Stepwise mutation of a minibinder against a histidine kinase domain

The target was a signal transduction histidine kinase dimerisation/phosphoacceptor domain-containing protein from Chloroflexota.

Target sequence: MTDKLMRCATHILDSASNLLHNADDAILTPPQLKSICALHDVAERLMQECEQLQADPLPDAILRVEHRLRNTLTSLRGYSKFLASERMGPLSREQHLDLLRIEDGITDFIIALDKEMVKAAPGATAVA

Starting binder sequence: DSFADFLEDLYRDYKGRSLRALRRALRKEVRRFFRNLMGDEDDDDSESDSDSDSDSESEEESELLAAAVEAFWDAFLENYRYILRR

Modelled complex:
């Protein structure tokens, strides 16, 4: 259901916003801050994509945007993994918690997306 | 940014390309994007023979670039495999 996708996207965006808002509490390197800003921007893109999907009344709308949604999630996951690796510098415990929430949200989003894909089309190799 | 657009091209073409080709393309794009993250103002031209001391990429920057490539490649593989497992 696109309602679940919207909830997951909202959770991801909320967590990314908290991460960005709390970025001043730690000693951050410029690449860390830039990556957090980029992560937030991609989370906003995911939300925008979900809003477009929710506004589309056609039952096959999800088929047309699936690859875009997955690409946005890949970008989110990339920034999250890079930040969490601490290769750009250490993160606070609260920032790590925000990243874990983002990762959980990404996982939940993918599960919900896969369920929607089964409903809209069987997929290439998947069975309902 | 344009990274999601780049991924869309890779994603659309993945059945016509080997994973090695996809990794090379992603690595190249991550390298460009990584230089932007580091605040590098100078886009060097193509590999002209700038034998001046513009080889400023330190071992630390090289390691950081490798970490960025690893993170984004892992993210791509997770998403790519997840789609294929369907």
């Amino acid at each position: 259901m696109t309602d679940k996708l919207m909830r997951c996207a909202t959770h991801i965006l909320d967590s990314a916003s908290n991460l960005l808002h709390n970025a001043d509490d730690a000693i951050l390197t410029p690449p860390q801050l830039k990556s957090i800003c980029a992560l937030h921007d991609v989370a906003e893109r995911l939300m925008q994509e979900c809003e477009q999907l929710q506004a589309d009344p056609l039952p096959d709308a999800i088929l047309r945007v699936e690859h875009r949604l997955r690409n946005t999630l890949t970008s989110l996951r990339g920034y999250s993994k890079f930040l969490a690796s601490e290769r750009m510098g250490p993160l606070s415990r609260e920032q790590h918690l925000d990243l874990l929430r983002i990762e959980d949200g990404i996982t939940d989003f993918i599960i919900a997306l896969d369920k929607e894909m089964v409903k809209a089309a069987p997929g290439a190799t998947a069975v309902a | 940014d344009s990274f999601a657009d780049f991924l869309e091209d890779l994603y659309r073409d993945y059945k016509g390309r080997s994973l090695r080709a996809l990794r090379r393309a992603l690595r190249k794009e991550v390298r460009r994007f990584f230089r932007n993250l580091m605040g590098d103002e100078d886009d060097d031209d193509s590999e002209s023979d700038s034998d001046s001391d513009s080889d400023s990429e330190s071992e630390e920057e090289s390691e950081l670039l490798a970490a960025a490539v690893e993170a984004f490649w892992d993210a791509f593989l997770e998403n790519y495999r997840y789609i294929l497992r369907r």

All structures and binding changes described here were predicted computationally, and none was measured in the laboratory.

The first step introduced F72L into helix 3 of the starting binder, where Phe72 rested against the target's Gly78 and Tyr79. The variant was predicted to be a much weaker binder. It could not be placed reliably on the target, and the mutation was dropped. Glycine leaves room on a helix surface, which an aromatic ring probably filled better than leucine.

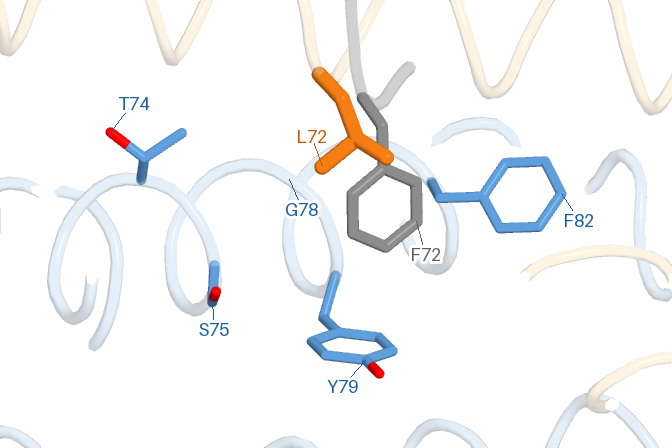
F72L near target Gly78 and Tyr79, with the old side chain in gray, the new one in orange and target residues in blue. Each close-up shows one of several predicted models, with close polar atoms joined by dashes; the description keeps to bonds found in a majority of the models.

The second step tested R86Y at the binder's C-terminus, where arginine grazed the target's Glu66 and Met117. The predicted outcome was essentially no change in affinity. Tyr86 found no lasting partner, and although neighboring contacts shifted, the terminal residue seemed to contribute little. Arginine was kept.

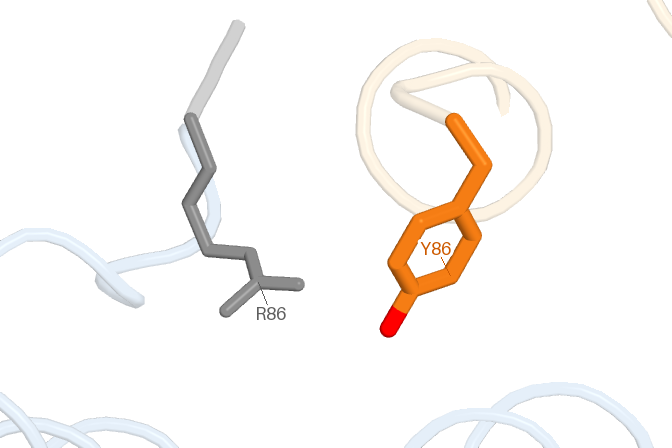
R86Y, with the old binder overlaid on the new pose and no target residue close enough to draw.

The third step combined Y11L in helix 1 with A68M in helix 3. Tyr11 had contacted the target's Asn71, and Ala68 its Phe82. The variant was predicted to bind better, and it became the template for subsequent mutations. Leu11 only brushed Asn71, while Met68 stayed against Phe82. Methionine's flexible, nonpolar chain may have covered that ring more fully, but neither mutation was tested alone.

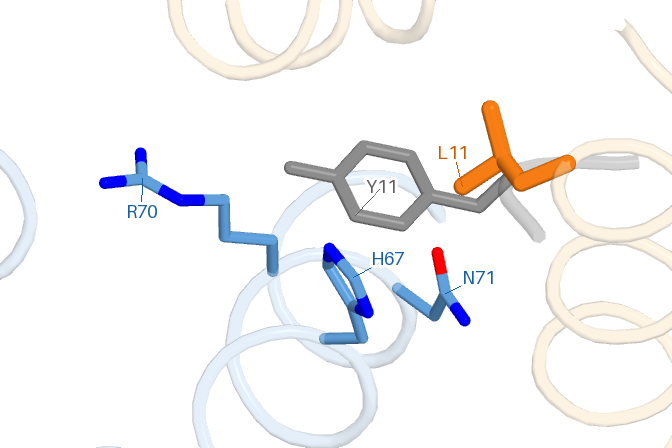
Y11L near target His67, Arg70 and Asn71.

The fourth step applied D74W to the binder's Asp74, which lay against the target's Lys81. With this mutation, predicted affinity fell. Tryptophan made no persistent contact with the target, and the loss of a negative charge beside the lysine was a plausible cause. The template was retained.

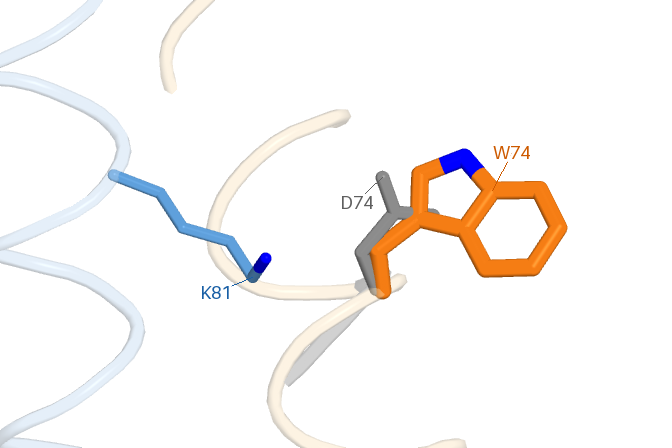
D74W beside target Lys81.

The fifth step paired A4F with N79Q. The binder's Ala4 had touched target Asn71, and its Asn79 had hydrogen-bonded to target Thr74. The double mutant was predicted to be a weaker binder and was set aside. Phe4 reached Val42, Arg45 and Ser75 and had a backbone hydrogen bond with Asn71, while Gln79 bonded to Arg70 and touched Ile110. However, the binder's Asp1 lost its backbone hydrogen bond with Arg45, and its Leu7 left Thr74, suggesting that helix 1 had been displaced.

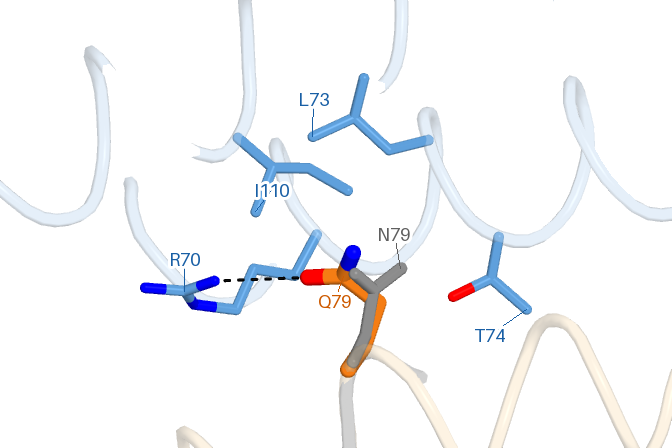
N79Q among target Arg70, Leu73, Thr74 and Ile110.

The sixth step introduced D1S and L64I. The binder's Asp1 had its backbone hydrogen bond with target Arg45, and Leu64 sat against target Phe82, Arg87 and Met88. No appreciable change in affinity was predicted, so neither mutation was adopted. Ser1 only skimmed Arg45, Ile64 kept Phe82 and Arg87, and the binder's Ala4 gained a backbone hydrogen bond with Asn71. A similarly sized aliphatic residue apparently sufficed at position 64.

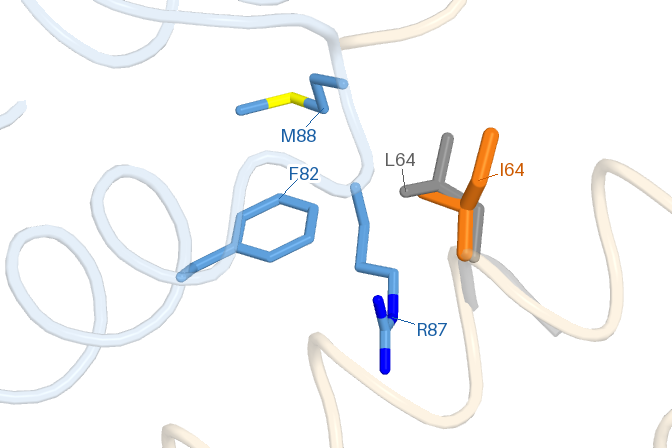
L64I against target Phe82, Arg87 and Met88.

The seventh step made A67K and M68H in helix 3, where Ala67 contacted the target's Arg87 and Met68 its Phe82. The variant was predicted to bind far worse than the template and was discarded. No dependable model of the complex emerged. Lysine may have been repelled by Arg87, and histidine may have been too polar for Phe82, but their effects could not be separated.

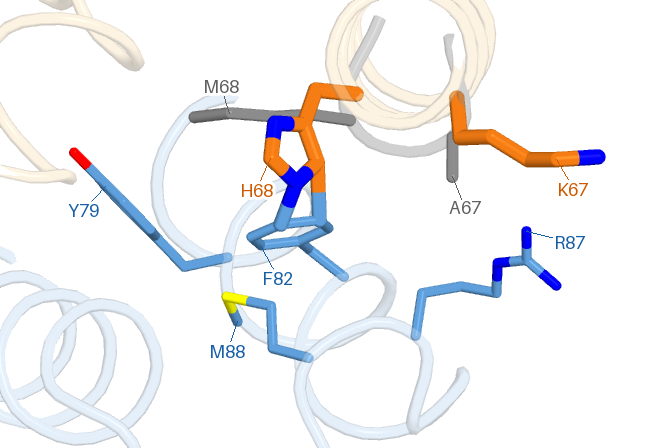
A67K and M68H near target Tyr79, Phe82, Arg87 and Met88.

The eighth step placed D40L in a binder loop, where Asp40 had no regular contact with the target. Predicted affinity held steady. Leucine also stayed clear of the target, which probably explained why swapping a charge for a hydrophobic group mattered so little. The template was unchanged.

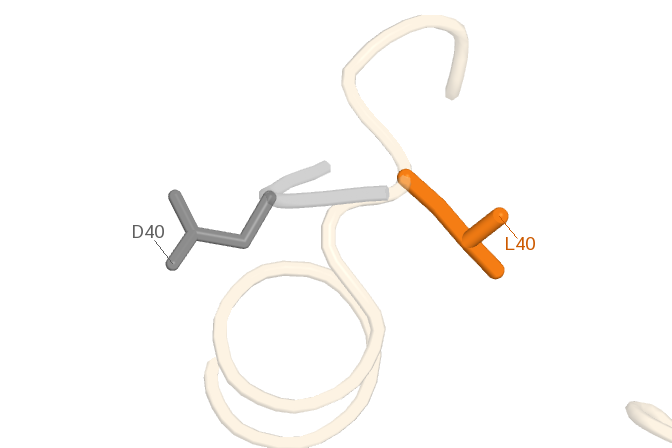
D40L, with the old binder overlaid on the new pose and no target residue within drawing range.

The ninth step combined E41I and L64Y. The binder's Glu41 had no stable partner on the target, whereas Leu64 touched Phe82, Arg87 and Met88. The result was predicted to be a much weaker binder and was rejected. Ile41 reached the target's Pro30 and the binder's Asn79 bonded to Arg77, but Tyr64 retained only Met88. The ring may have been too bulky for a site that had accepted isoleucine, although E41I could also have contributed.

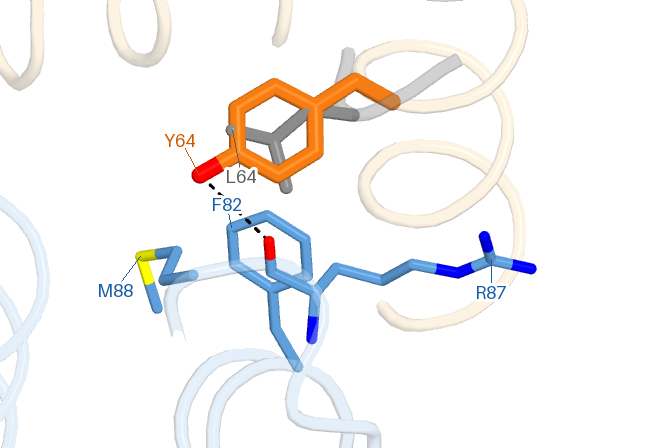
L64Y near target Phe82, Arg87 and Met88.

The tenth step tested L11I with L37Y. Leu11 lightly touched the target's Asn71, and Leu37, in helix 2, lay against its Lys34. The predicted outcome was a loss of affinity, and both leucines were kept. Ile11 remained marginal, while Tyr37 made only glancing contact with target Lys34 and Tyr79. Looser packing at position 37 was a possible cause, though that mutation was not isolated.

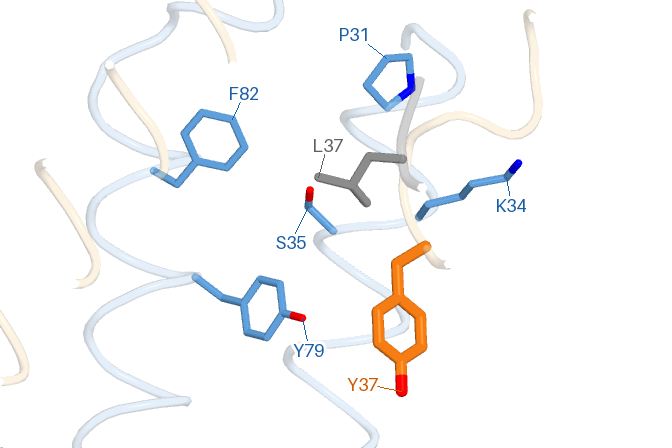
L37Y near target Pro31, Lys34, Ser35, Tyr79 and Phe82.

The eleventh step introduced D40E at the binder loop position where aspartate did not engage the target. The variant was predicted to bind about as well as the template and was not carried forward. Glutamate likewise found no partner, consistent with a position outside the interface.

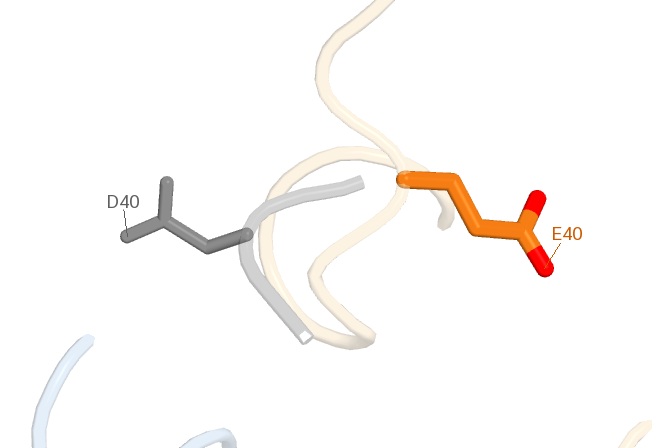
D40E, with the old binder overlaid on the new pose and no target residue near enough to show.

The twelfth step paired N79Q with I83L in helix 3. Asn79 had hydrogen-bonded to the target's Thr74, and Ile83 had touched its Arg70. With these mutations, predicted affinity rose, and the variant became the template. Gln79 lay along Arg70 and hydrogen-bonded to it, while Leu83 had no consistent target contact. Glutamine's extra reach may have suited this polar patch, but an indirect benefit from Leu83 could not be excluded.

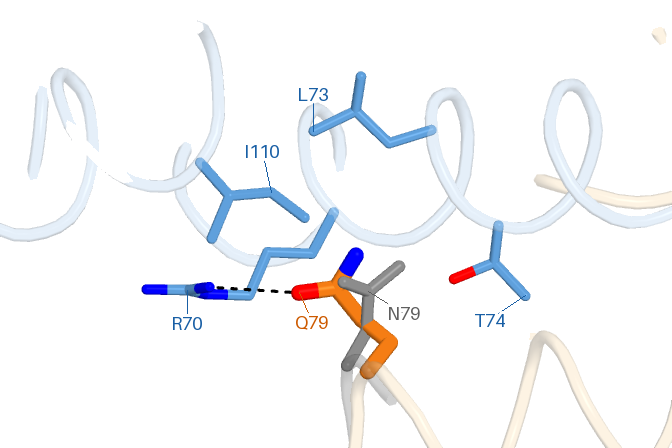
N79Q with target Arg70, Leu73, Thr74 and Ile110.

The thirteenth step applied A4F alone. The binder's Ala4 had touched target Asn71 and shared a backbone hydrogen bond with it. The variant was predicted to be a weaker binder, so alanine stayed. Phe4 contacted Arg45 instead, while the binder's Asp1 lost its bond with that arginine and Phe3 left Ser75. The ring probably pushed helix 1 out of position, which could also account for the result of the fifth step.

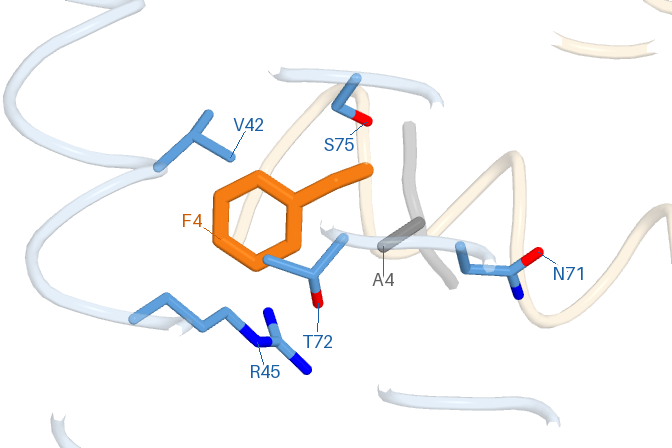
A4F near target Val42, Arg45, Asn71, Thr72 and Ser75.

The fourteenth step introduced F33Q in helix 2, where Phe33 made only faint contact with the target's Tyr79. The predicted outcome was a large gain of affinity, and this variant became the template. Gln33 hydrogen-bonded to Tyr79, an interaction unavailable to a phenyl ring. The binder's Gln79 traded its bond with Arg70 for bonds with Asn71 and Thr74, and its Tyr82 gained one with Glu66. Binder Asn36 and Tyr80 lost contact with Lys34 and Arg70, respectively. The gain probably reflected both the new polar partner for the target's tyrosine and a resettling of helix 3.

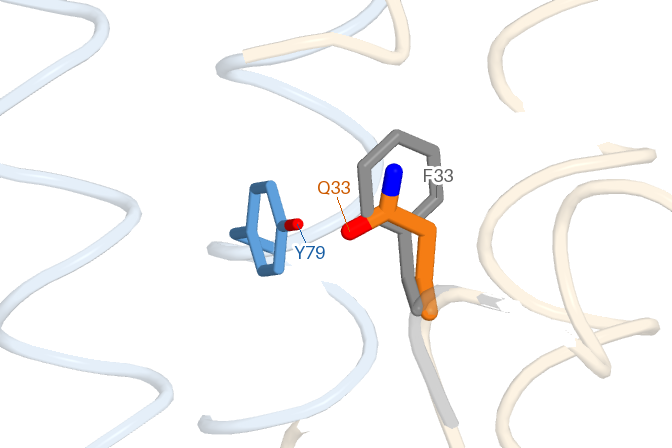
F33Q beside target Tyr79.

The fifteenth step combined E63A and Y82R. The binder's Glu63 grazed target Arg87, while its Tyr82 lay against Arg70 and hydrogen-bonded to both Arg70 and Glu66. The variant was predicted to bind worse than the template and was dropped. Ala63 still grazed Arg87, but Arg82 merely brushed the target's Asp114. The binder's Gln79 reverted from Asn71 and Thr74 to Arg70, its Tyr80 bonded to Asn71, and its Arg86 lost a salt bridge with Glu66. Disruption of the network around the tyrosine seemed the likelier cause, although E63A also removed a negative charge near Arg87.

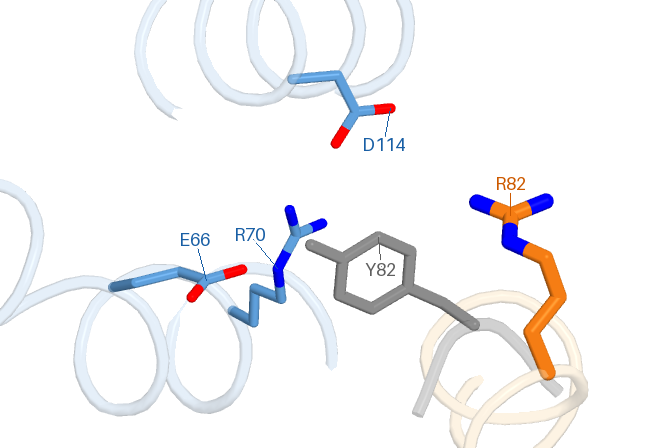
Y82R near target Glu66, Arg70 and Asp114.

The sixteenth step made A4P, replacing the binder alanine that touched target Asn71. Predicted affinity fell, and the template was retained. Pro4 contacted Arg45, Asn71, Thr72 and Ser75, but the binder's Gln79 shifted from Asn71 and Thr74 toward Arg70 and Ile110, and its Tyr82 lost the bond with Glu66. As with phenylalanine, a larger residue here seemed to add local contact while unsettling the fit elsewhere.

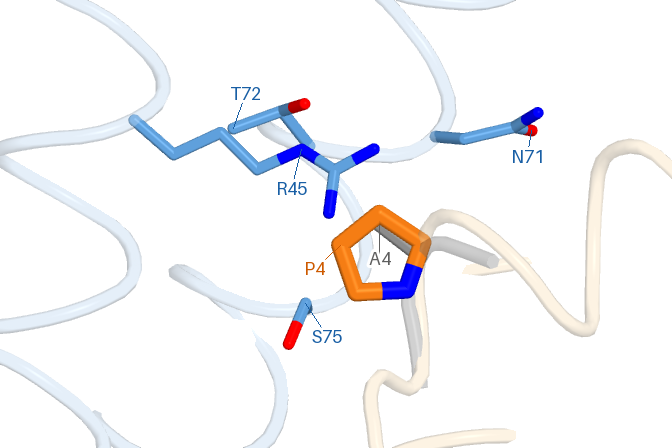
A4P near target Arg45, Asn71, Thr72 and Ser75.

The best design overall came from the fourteenth step and carried Y11L, F33Q, A68M, N79Q and I83L. It was predicted to bind far better than the starting design, with a confidently modelled interface.

Final binder sequence: DSFADFLEDLLRDYKGRSLRALRRALRKEVRRQFRNLMGDEDDDDSESDSDSDSDSESEEESELLAAMVEAFWDAFLEQYRYLLRR

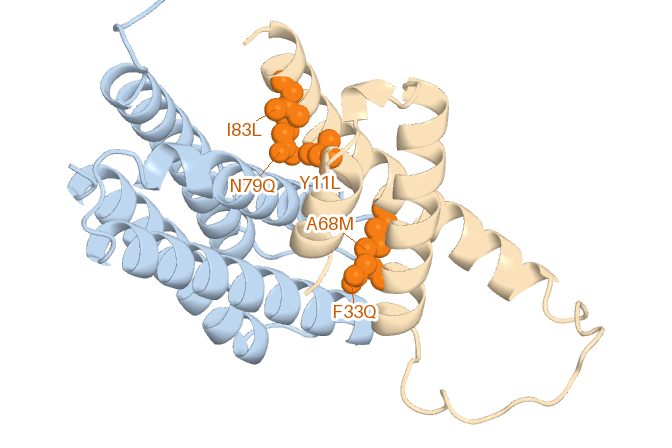
The final complex, with the target in pale blue, the binder in pale orange and side chains that differ from the start as orange spheres.

Overall, the predictions favored a binder whose helix 3 presented nonpolar side chains to the target's surface from Gly78 to Met88. These were an aromatic ring at position 72 over Gly78 and Tyr79, methionine at 68 against Phe82, and leucine or isoleucine at 64. Around them, the favored residues were polar: Gln33 for the target's Tyr79, Gln79 for Asn71 and Thr74, and Tyr82 for Glu66 and Arg70. The binder's acidic Asp74 and Glu78 complemented target Lys81 and Arg77, and Leu37 lay against Lys34. Position 4 was best left as alanine, while position 40 was indifferent to the substitutions tried. Support was most direct for Gln33, Phe72, Asp74 and Ala4, whose positions were mutated singly.

The predictions argued against leucine at binder position 72, tryptophan at 74, and phenylalanine or proline at 4. With less certainty, because the mutations came in pairs, they also disfavored tyrosine at 37 or 64, histidine at 68, and positive charges at 67 or 82, near the target's arginines.